The target is an anti-sigma factor antagonist from Spirochaetota.

Target sequence: MNQLALKEKIGVNYMLLELTGTLDSYTITELQEKLFEYIADTNVVLDSSQIIQVDSSGVGLILAGHNDAESSGTKLFIMNPSEPVKRALERTGFFDMFHIIHSVTEVSDD

Starting minibinder sequence: MTLEEARRLSKLFYNSYMMMFIRFAAKLPPSEEGLRLVEEKLQGLKEVMRDVKREVVEMLRDAGLEEEAEEFAREPKEQ

This is the structural model for those sequences.
């Protein structure tokens, strides 16, 4: 049985959400709640390096968070996407519009 | 997940994808290559929304909400 583990770490101008496991319609609710709790007020970094599986509902949440951040003046960063996450974002056709980073030190826009 | 939450998520996804699509399409030249790229993105949207519908229907059924799942499955695609 696959689950999603979510750990939160507070940064200077971001909230880091470390994700492990499967991001899909069965596991999406907790991430949705946390993401939208924070994204209006601070940048959010999704560490997706340990996501082993993601479906279209999971991608949909990432898209929604990205757009809400743009509307709020913050940014949703996608850190170290695993191959499943990278491929899923590429399938949207909008990969170049996402903010892909490799370290939280790249979050510099106050 | 409730049926109302499923509808809200689906609509949010569609609107967010559509906003990104509109910005992309507005920058393309009126050419055969530009039209082909627009069609490619539209096909991608249709496929993603189909996948989202299937995934949400499965989740509603797994939660024992069969009537809600059938109702959501019969709803037309988001505008």
């Amino acid at each position: 049985m696959n689950q999603l583990a979510l750990k939160e770490k507070i940064g200077v101008n971001y909230m880091l959400l470390e994700l492990t496991g499967t991001l899909d319609s069965y596991t999406i609710t907790e991430l949705q709640e946390k993401l939208f709790e924070y994204i209006a007020d601070t940048n959010v970094v999704l560490d997706s390096s340990q996501i082993i599986q993601v479906d279209s509902s999971g991608v949909g949440l990432i898209l929604a968070g990205h757009n809400d951040a743009e509307s709020s003046g913050t940014k949703l960063f996608i850190m170290n996407p695993s191959e499943p996450v990278k491929r899923a974002l590429e399938r949207t056709g909008f990969f170049d519009m996402f903010h892909i980073i490799h370290s939280v030190t790249e979050v510099s826009d106050d | 997940m409730t049926l109302e939450e499923a509808r809200r998520l689906s609509k949010l996804f569609y609107n967010s994808y559509m906003m990104m699509f509109i910005r992309f399409a507005a920058k393309l030249p009126p050419s055969e290559e530009g039209l082909r790229l627009v069609e490619e993105k539209l096909q991608g949207l249709k496929e993603v929304m189909r996948d989202v519908k299937r995934e949400v229907v499965e989740m509603l059924r797994d939660a024992g909400l069969e009537e809600e799942a059938e109702e959501f499955a019969r709803e037309p695609k988001e505008q």

All structures and effects on binding described here are computational predictions, not measurements.

The first step, Met59Trp in the binder's second helix, gives a poorer predicted binder than the starting design, which remains the reference. Met59 rests against the target's loop residues Ser25 and Tyr26, whereas the tryptophan variant cannot be placed reliably. The rigid indole may be too bulky for this site.

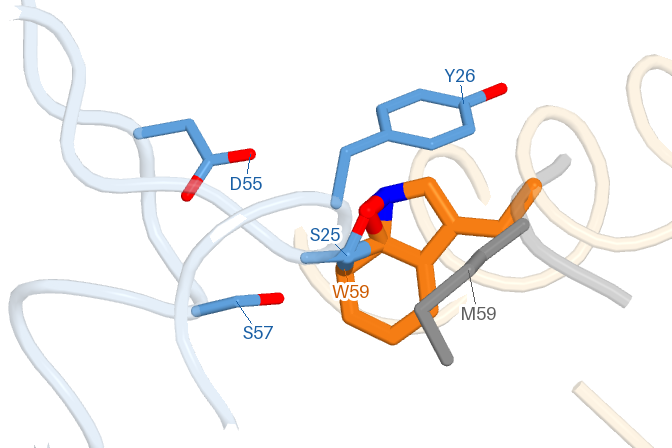
Met59Trp near target Ser25 and Tyr26, with the old side chain in gray, the new one in orange and target residues in blue. These views use one predicted model apiece and draw its polar contacts as dashes; a bond that most other predictions lack is treated as absent in the text.

Asp51Leu, also in helix 2, has a strongly negative predicted effect. Asp51 only grazes target Ser56, yet its replacement leaves the binding geometry uncertain. A polar group may be needed beside the serine hydroxyl, although so slight a contact hardly explains the size of the loss.

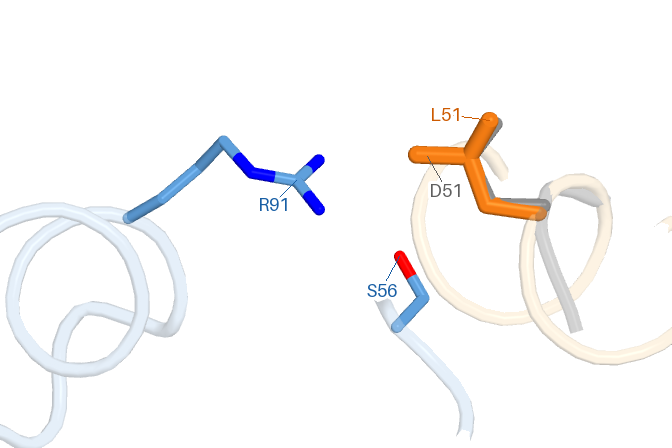
Asp51Leu overlaid on the reference pose, with target Ser56 and Arg91.

With Lys41Arg in helix 2, predicted binding is improved, and the variant becomes the reference. Both side chains lie against target Gly93 and hydrogen-bond to its backbone, while the contact with target Phe94 is lost. The guanidinium group may offer better geometry for the backbone bond.

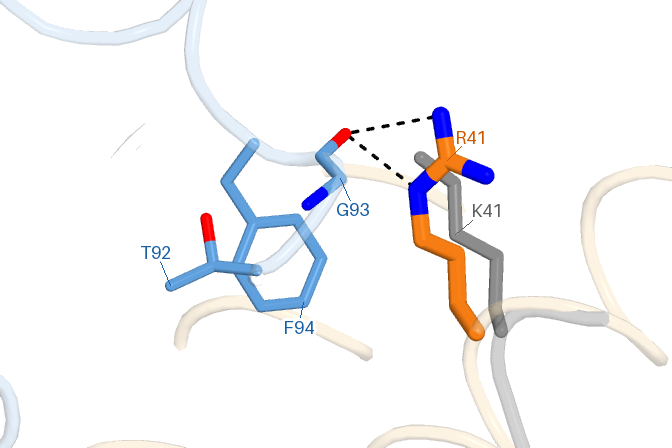
Lys41Arg beside target Thr92, Gly93 and Phe94.

Met59Val ranks better and is carried forward. Valine keeps the contacts with target Ser25 and Tyr26, and binder Asp51 gains a hydrogen bond to target Ser56. Together with the tryptophan result, this suggests that a compact side chain lets helix 2 settle more favorably against the target.

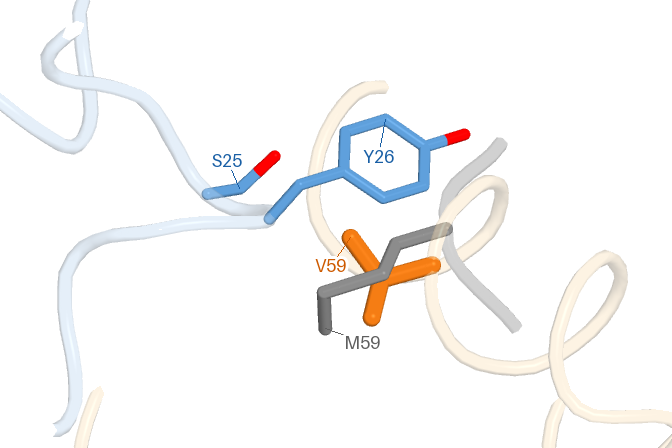
Met59Val beside target Ser25 and Tyr26.

The modelled interface improves with Arg23Lys in helix 1, which joins the reference. Like arginine, lysine hydrogen-bonds to target Asn67 and touches target Met97. It also turns a simple contact with target Glu70 into a salt bridge, a likely source of the gain.

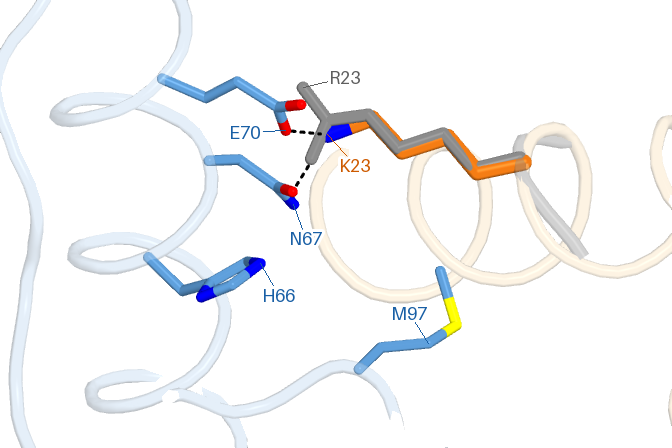
Arg23Lys with target His66, Asn67, Glu70 and Met97.

Glu55Arg in helix 2 reduces predicted binding. Binder Glu55 sits close to the like-charged target Asp55, but it hydrogen-bonds to the backbone of target Ser56 and Ser57 and to the Ser57 side chain. Arginine forms a salt bridge with the aspartate and gives up these bonds. Even with new contacts elsewhere, the charge pair appears to be worth less than the network it replaces.

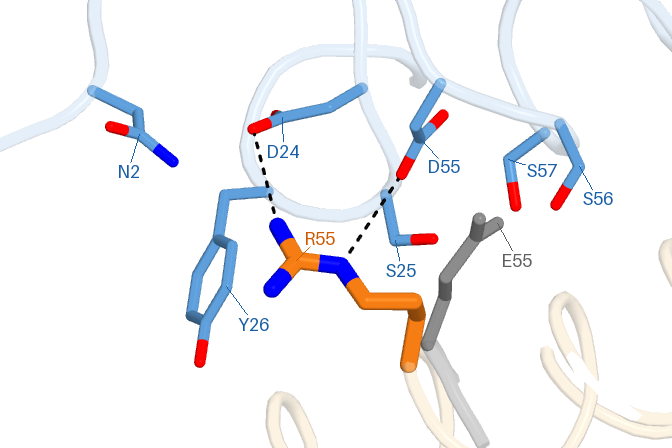
Glu55Arg with target Ser25, Asp55, Ser56 and Ser57.

Glu55Asp ranks worse than the reference, so glutamate stays. The binder's aspartate remains near the negative charge of target Asp55 but makes none of the glutamate's hydrogen bonds. Being one methylene shorter, it probably bears the repulsion without reaching the serines.

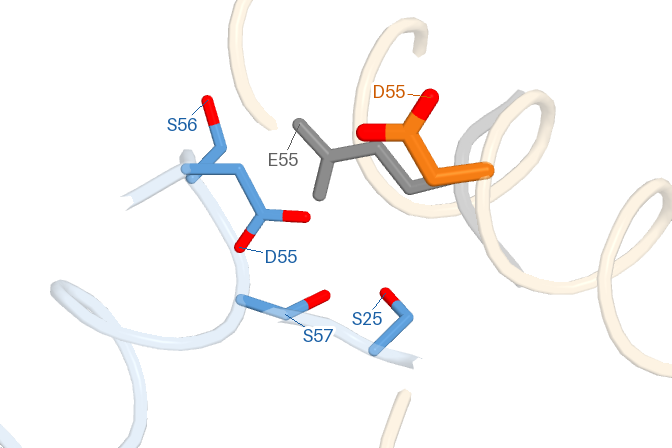
Glu55Asp with target Ser25, Asp55, Ser56 and Ser57.

For Leu12Val in helix 1, the predicted effect is negative. Leucine sits against Ala64 on a target helix, which valine scarcely reaches. Because alanine presents only a methyl group, the binder apparently has to supply the length for this hydrophobic contact.

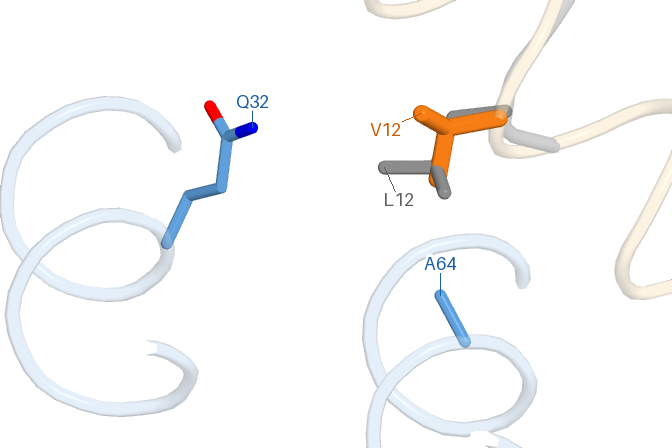
Leu12Val near target Gln32 and Ala64.

Arg41Tyr yields a much poorer predicted binder. Arg41 hydrogen-bonds to the backbone of Gly93 in a target loop, and with tyrosine no dependable arrangement of the complex emerges. Lysine and arginine both make this bond, which points to a need for a long, flexible donor that a stiff phenol cannot meet.

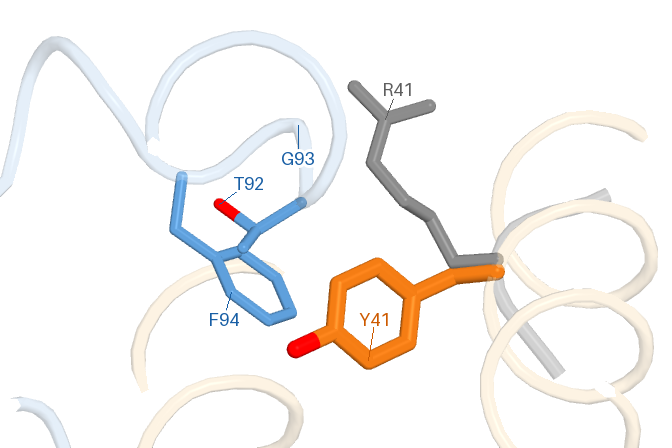
Arg41Tyr overlaid on the reference pose, with target Thr92, Gly93 and Phe94.

Predicted binding is sharply reduced by Lys23Glu. The change removes the amine that engages target Asn67 and Glu70, and the variant's position on the target is uncertain. A carboxylate here would presumably repel Glu70, whereas both positively charged residues are accommodated.

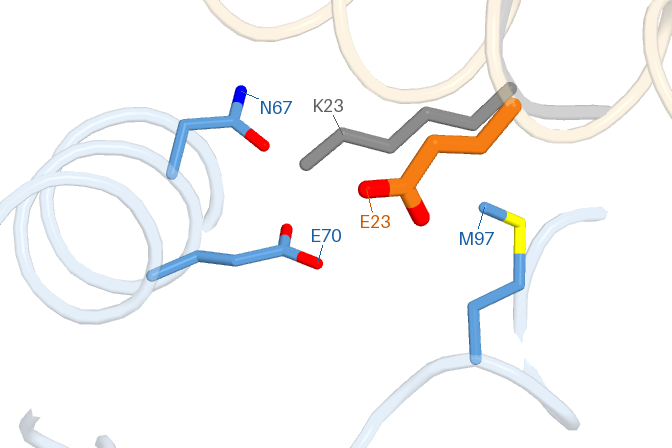
Lys23Glu overlaid on the reference pose, with target Asn67, Glu70 and Met97.

The modelled interface deteriorates with Leu12Tyr. Tyrosine keeps the contact with target Ala64, reaches target Phe36 and hydrogen-bonds to target Asp68, but binder Tyr17 loses its bond to the backbone of target Ser56. The larger ring may shift helix 1. Of the side chains tried, leucine seems the best matched in size.

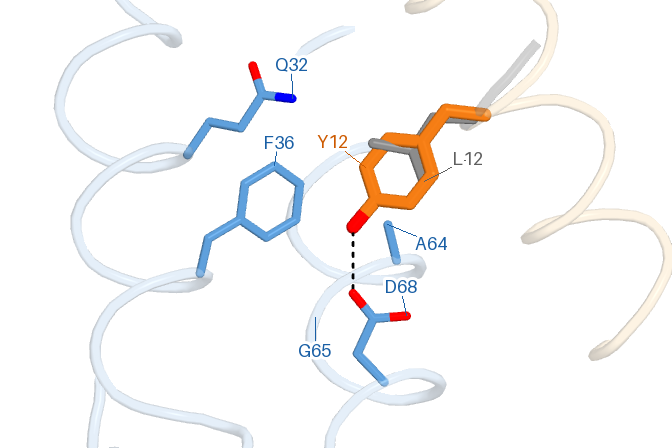
Leu12Tyr with target Phe36, Ala64 and Asp68.

Phe13Tyr, in helix 1, ranks far worse. Phe13 lies in a largely nonpolar patch formed by target Ile28, Ser57, Gly60 and Leu61. Tyrosine loses the Ile28 contact and gains no hydrogen bond, so the penalty may come from burying a hydroxyl without a partner.

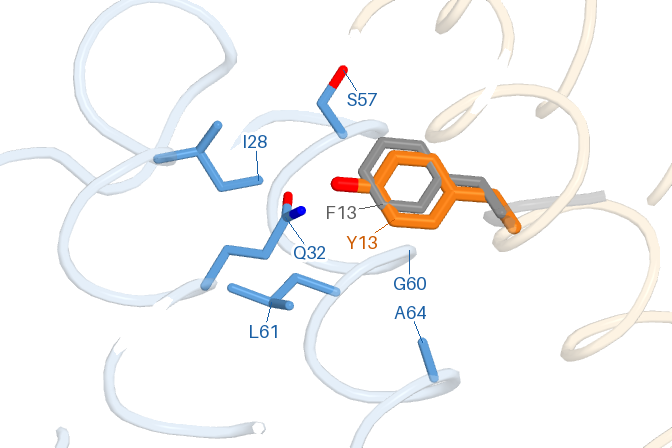
Phe13Tyr among target Ile28, Ser57, Gly60 and Leu61.

The predicted effect of Ser16Leu is strongly negative. Ser16, on helix 1, fits against target Leu63 and Ala64, and its backbone hydrogen-bonds to target Asn67. The leucine variant has no well-defined binding mode, plausibly because the two helices approach too closely here to admit a larger side chain.

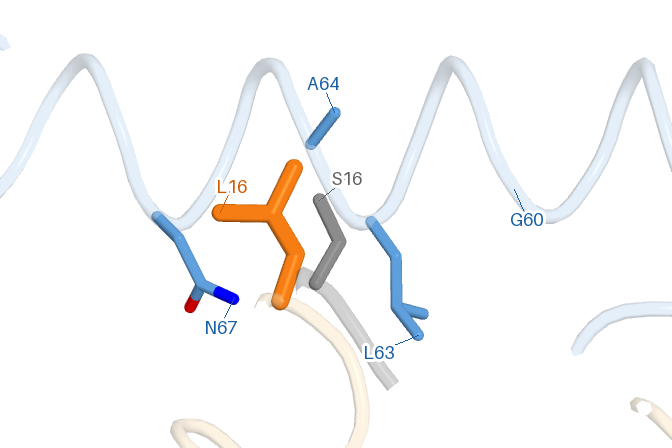
Ser16Leu overlaid on the reference pose, with target Leu63, Ala64 and Asn67.

Leu9Ala in helix 1 greatly reduces predicted binding. Leucine lightly brushes target Ile28 and Gln32, while alanine makes only a glancing contact with target Ser57, and binder Tyr17 loses its bond to the target Ser56 backbone. The direct contacts seem too slight to explain the loss; leucine may also support neighboring binder side chains.

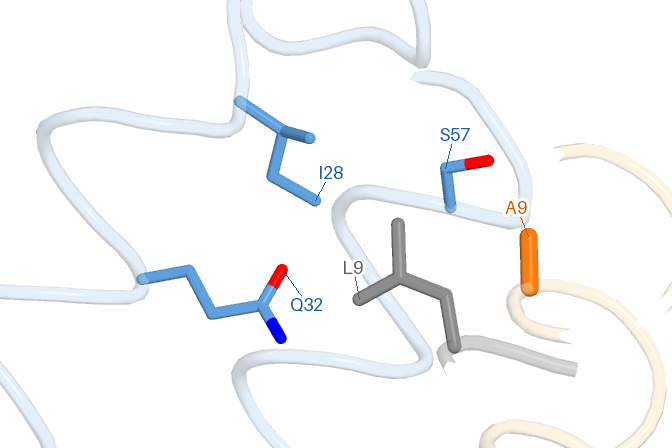
Leu9Ala near target Ile28, Gln32 and Ser57.

The Met20Tyr variant is a poorer predicted binder. From helix 1, Met20 nestles among target Leu63, His66, Asn67, Phe94, Met97 and Phe98. Tyrosine hydrogen-bonds to His66, and binder Tyr17 gains a bond to the target Gly60 backbone, but the contacts with Asn67 and Phe98 disappear, as does the bond from binder Lys23 to Asn67. Flexible methionine probably follows this pocket's shape better than a flat ring.

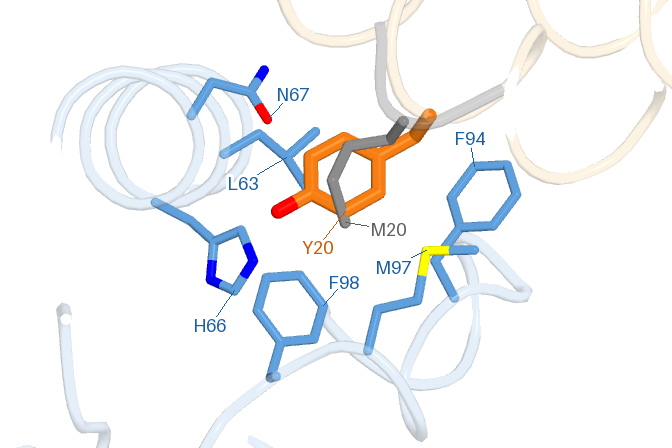
Met20Tyr among target Leu63, His66, Asn67, Phe94, Met97 and Phe98.

Val56Leu in helix 2 has a positive predicted effect and enters the reference. Both residues make only marginal contact with target Ser25 and Ser57, so the contacts do not explain the gain. Leucine's greater preference for helices is one possible contribution.

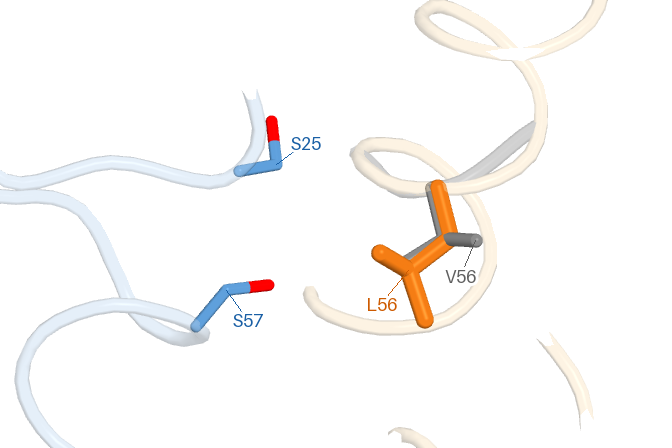
Val56Leu near target Ser25 and Ser57.

Phe21Ile in helix 1 gives a better predicted binder and is retained. Isoleucine settles against target Phe94, which the phenylalanine only skims. Binder Tyr17 and Arg41 now also meet Phe94, and binder Phe24 meets target Met97, while Tyr17 lets go of target Ser56, Val59 and Gly60. Closer packing around Phe94 appears to outweigh those losses.

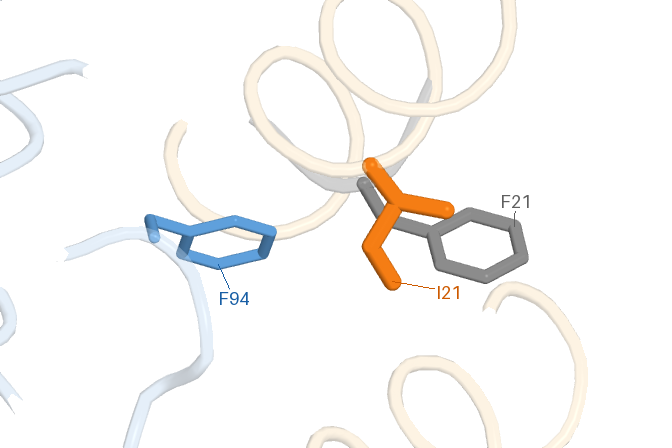
Phe21Ile beside target Phe94.

With Val48Phe in helix 2, predicted binding is essentially unchanged, and the reference keeps valine. Valine hardly reaches target Ser56, whereas phenylalanine covers target Ser56, Val59 and Gly60. Binder Met20, however, loses contact with target Asn67, so the added packing may be offset by small adjustments elsewhere.

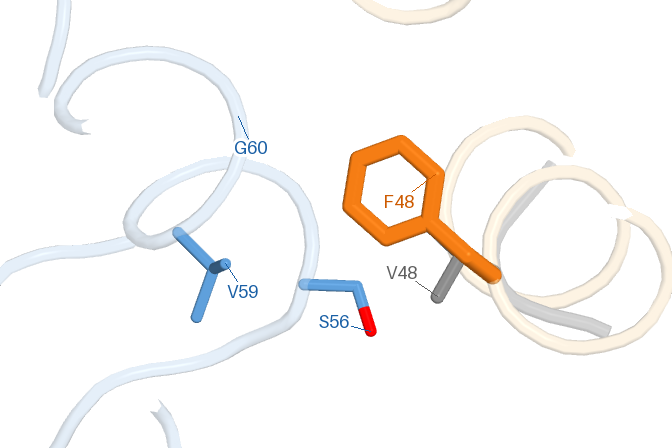
Val48Phe with target Ser56, Val59 and Gly60.

Tyr17Asn in helix 1 ranks about level with the reference and is not adopted. Tyrosine contacts target Leu63 and Phe94, and asparagine keeps only Leu63. The ring seems dispensable in this background, perhaps because other binder residues already surround Phe94.

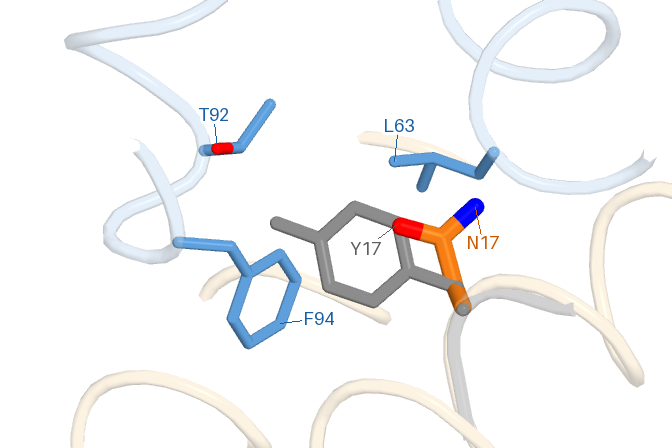
Tyr17Asn with target Leu63, Thr92 and Phe94.

The best design in the series carries Phe21Ile/Arg23Lys/Lys41Arg/Val56Leu/Met59Val. It ranks far better than the starting design, and its interface is predicted with confidence.

Its sequence is: MTLEEARRLSKLFYNSYMMMIIKFAAKLPPSEEGLRLVEERLQGLKEVMRDVKRELVEVLRDAGLEEEAEEFAREPKEQ

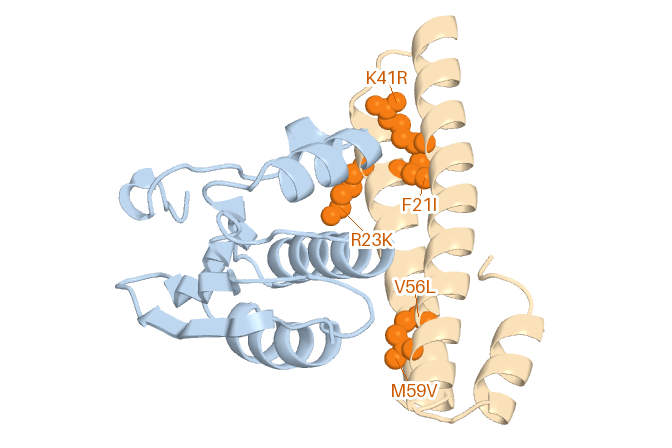
The final complex, with the target in pale blue, the binder in pale orange and side chains that differ from the start as orange spheres.

Against this target, the predictions favor a first helix with closely fitted, mostly nonpolar side chains. Binder Leu9 and Phe13 meet the patch around target Ile28, binder Leu12 reaches target Ala64, and a small residue at binder position 16 leaves room for the target helix. Flexible Met20, with Ile21 and Phe24 beside it on the binder, covers the region around target Phe94. On helix 2, leucine is preferred at position 56 and compact valine at 59.

The favored polar residues are lysine at binder position 23 for target Asn67 and Glu70, arginine at 41 for the target Gly93 backbone, aspartate at 51 for target Ser56, and glutamate at 55 for target Ser56 and Ser57. Binder positions 17 and 48 tolerate the changes tried. The predictions argue against added bulk at 16 or 59, shorter side chains at 9, 12 or 55, leucine at 51, and tyrosine at 12, 13, 20 or 41. They also disfavor charge reversal at 23 or 55, even where it creates a salt bridge.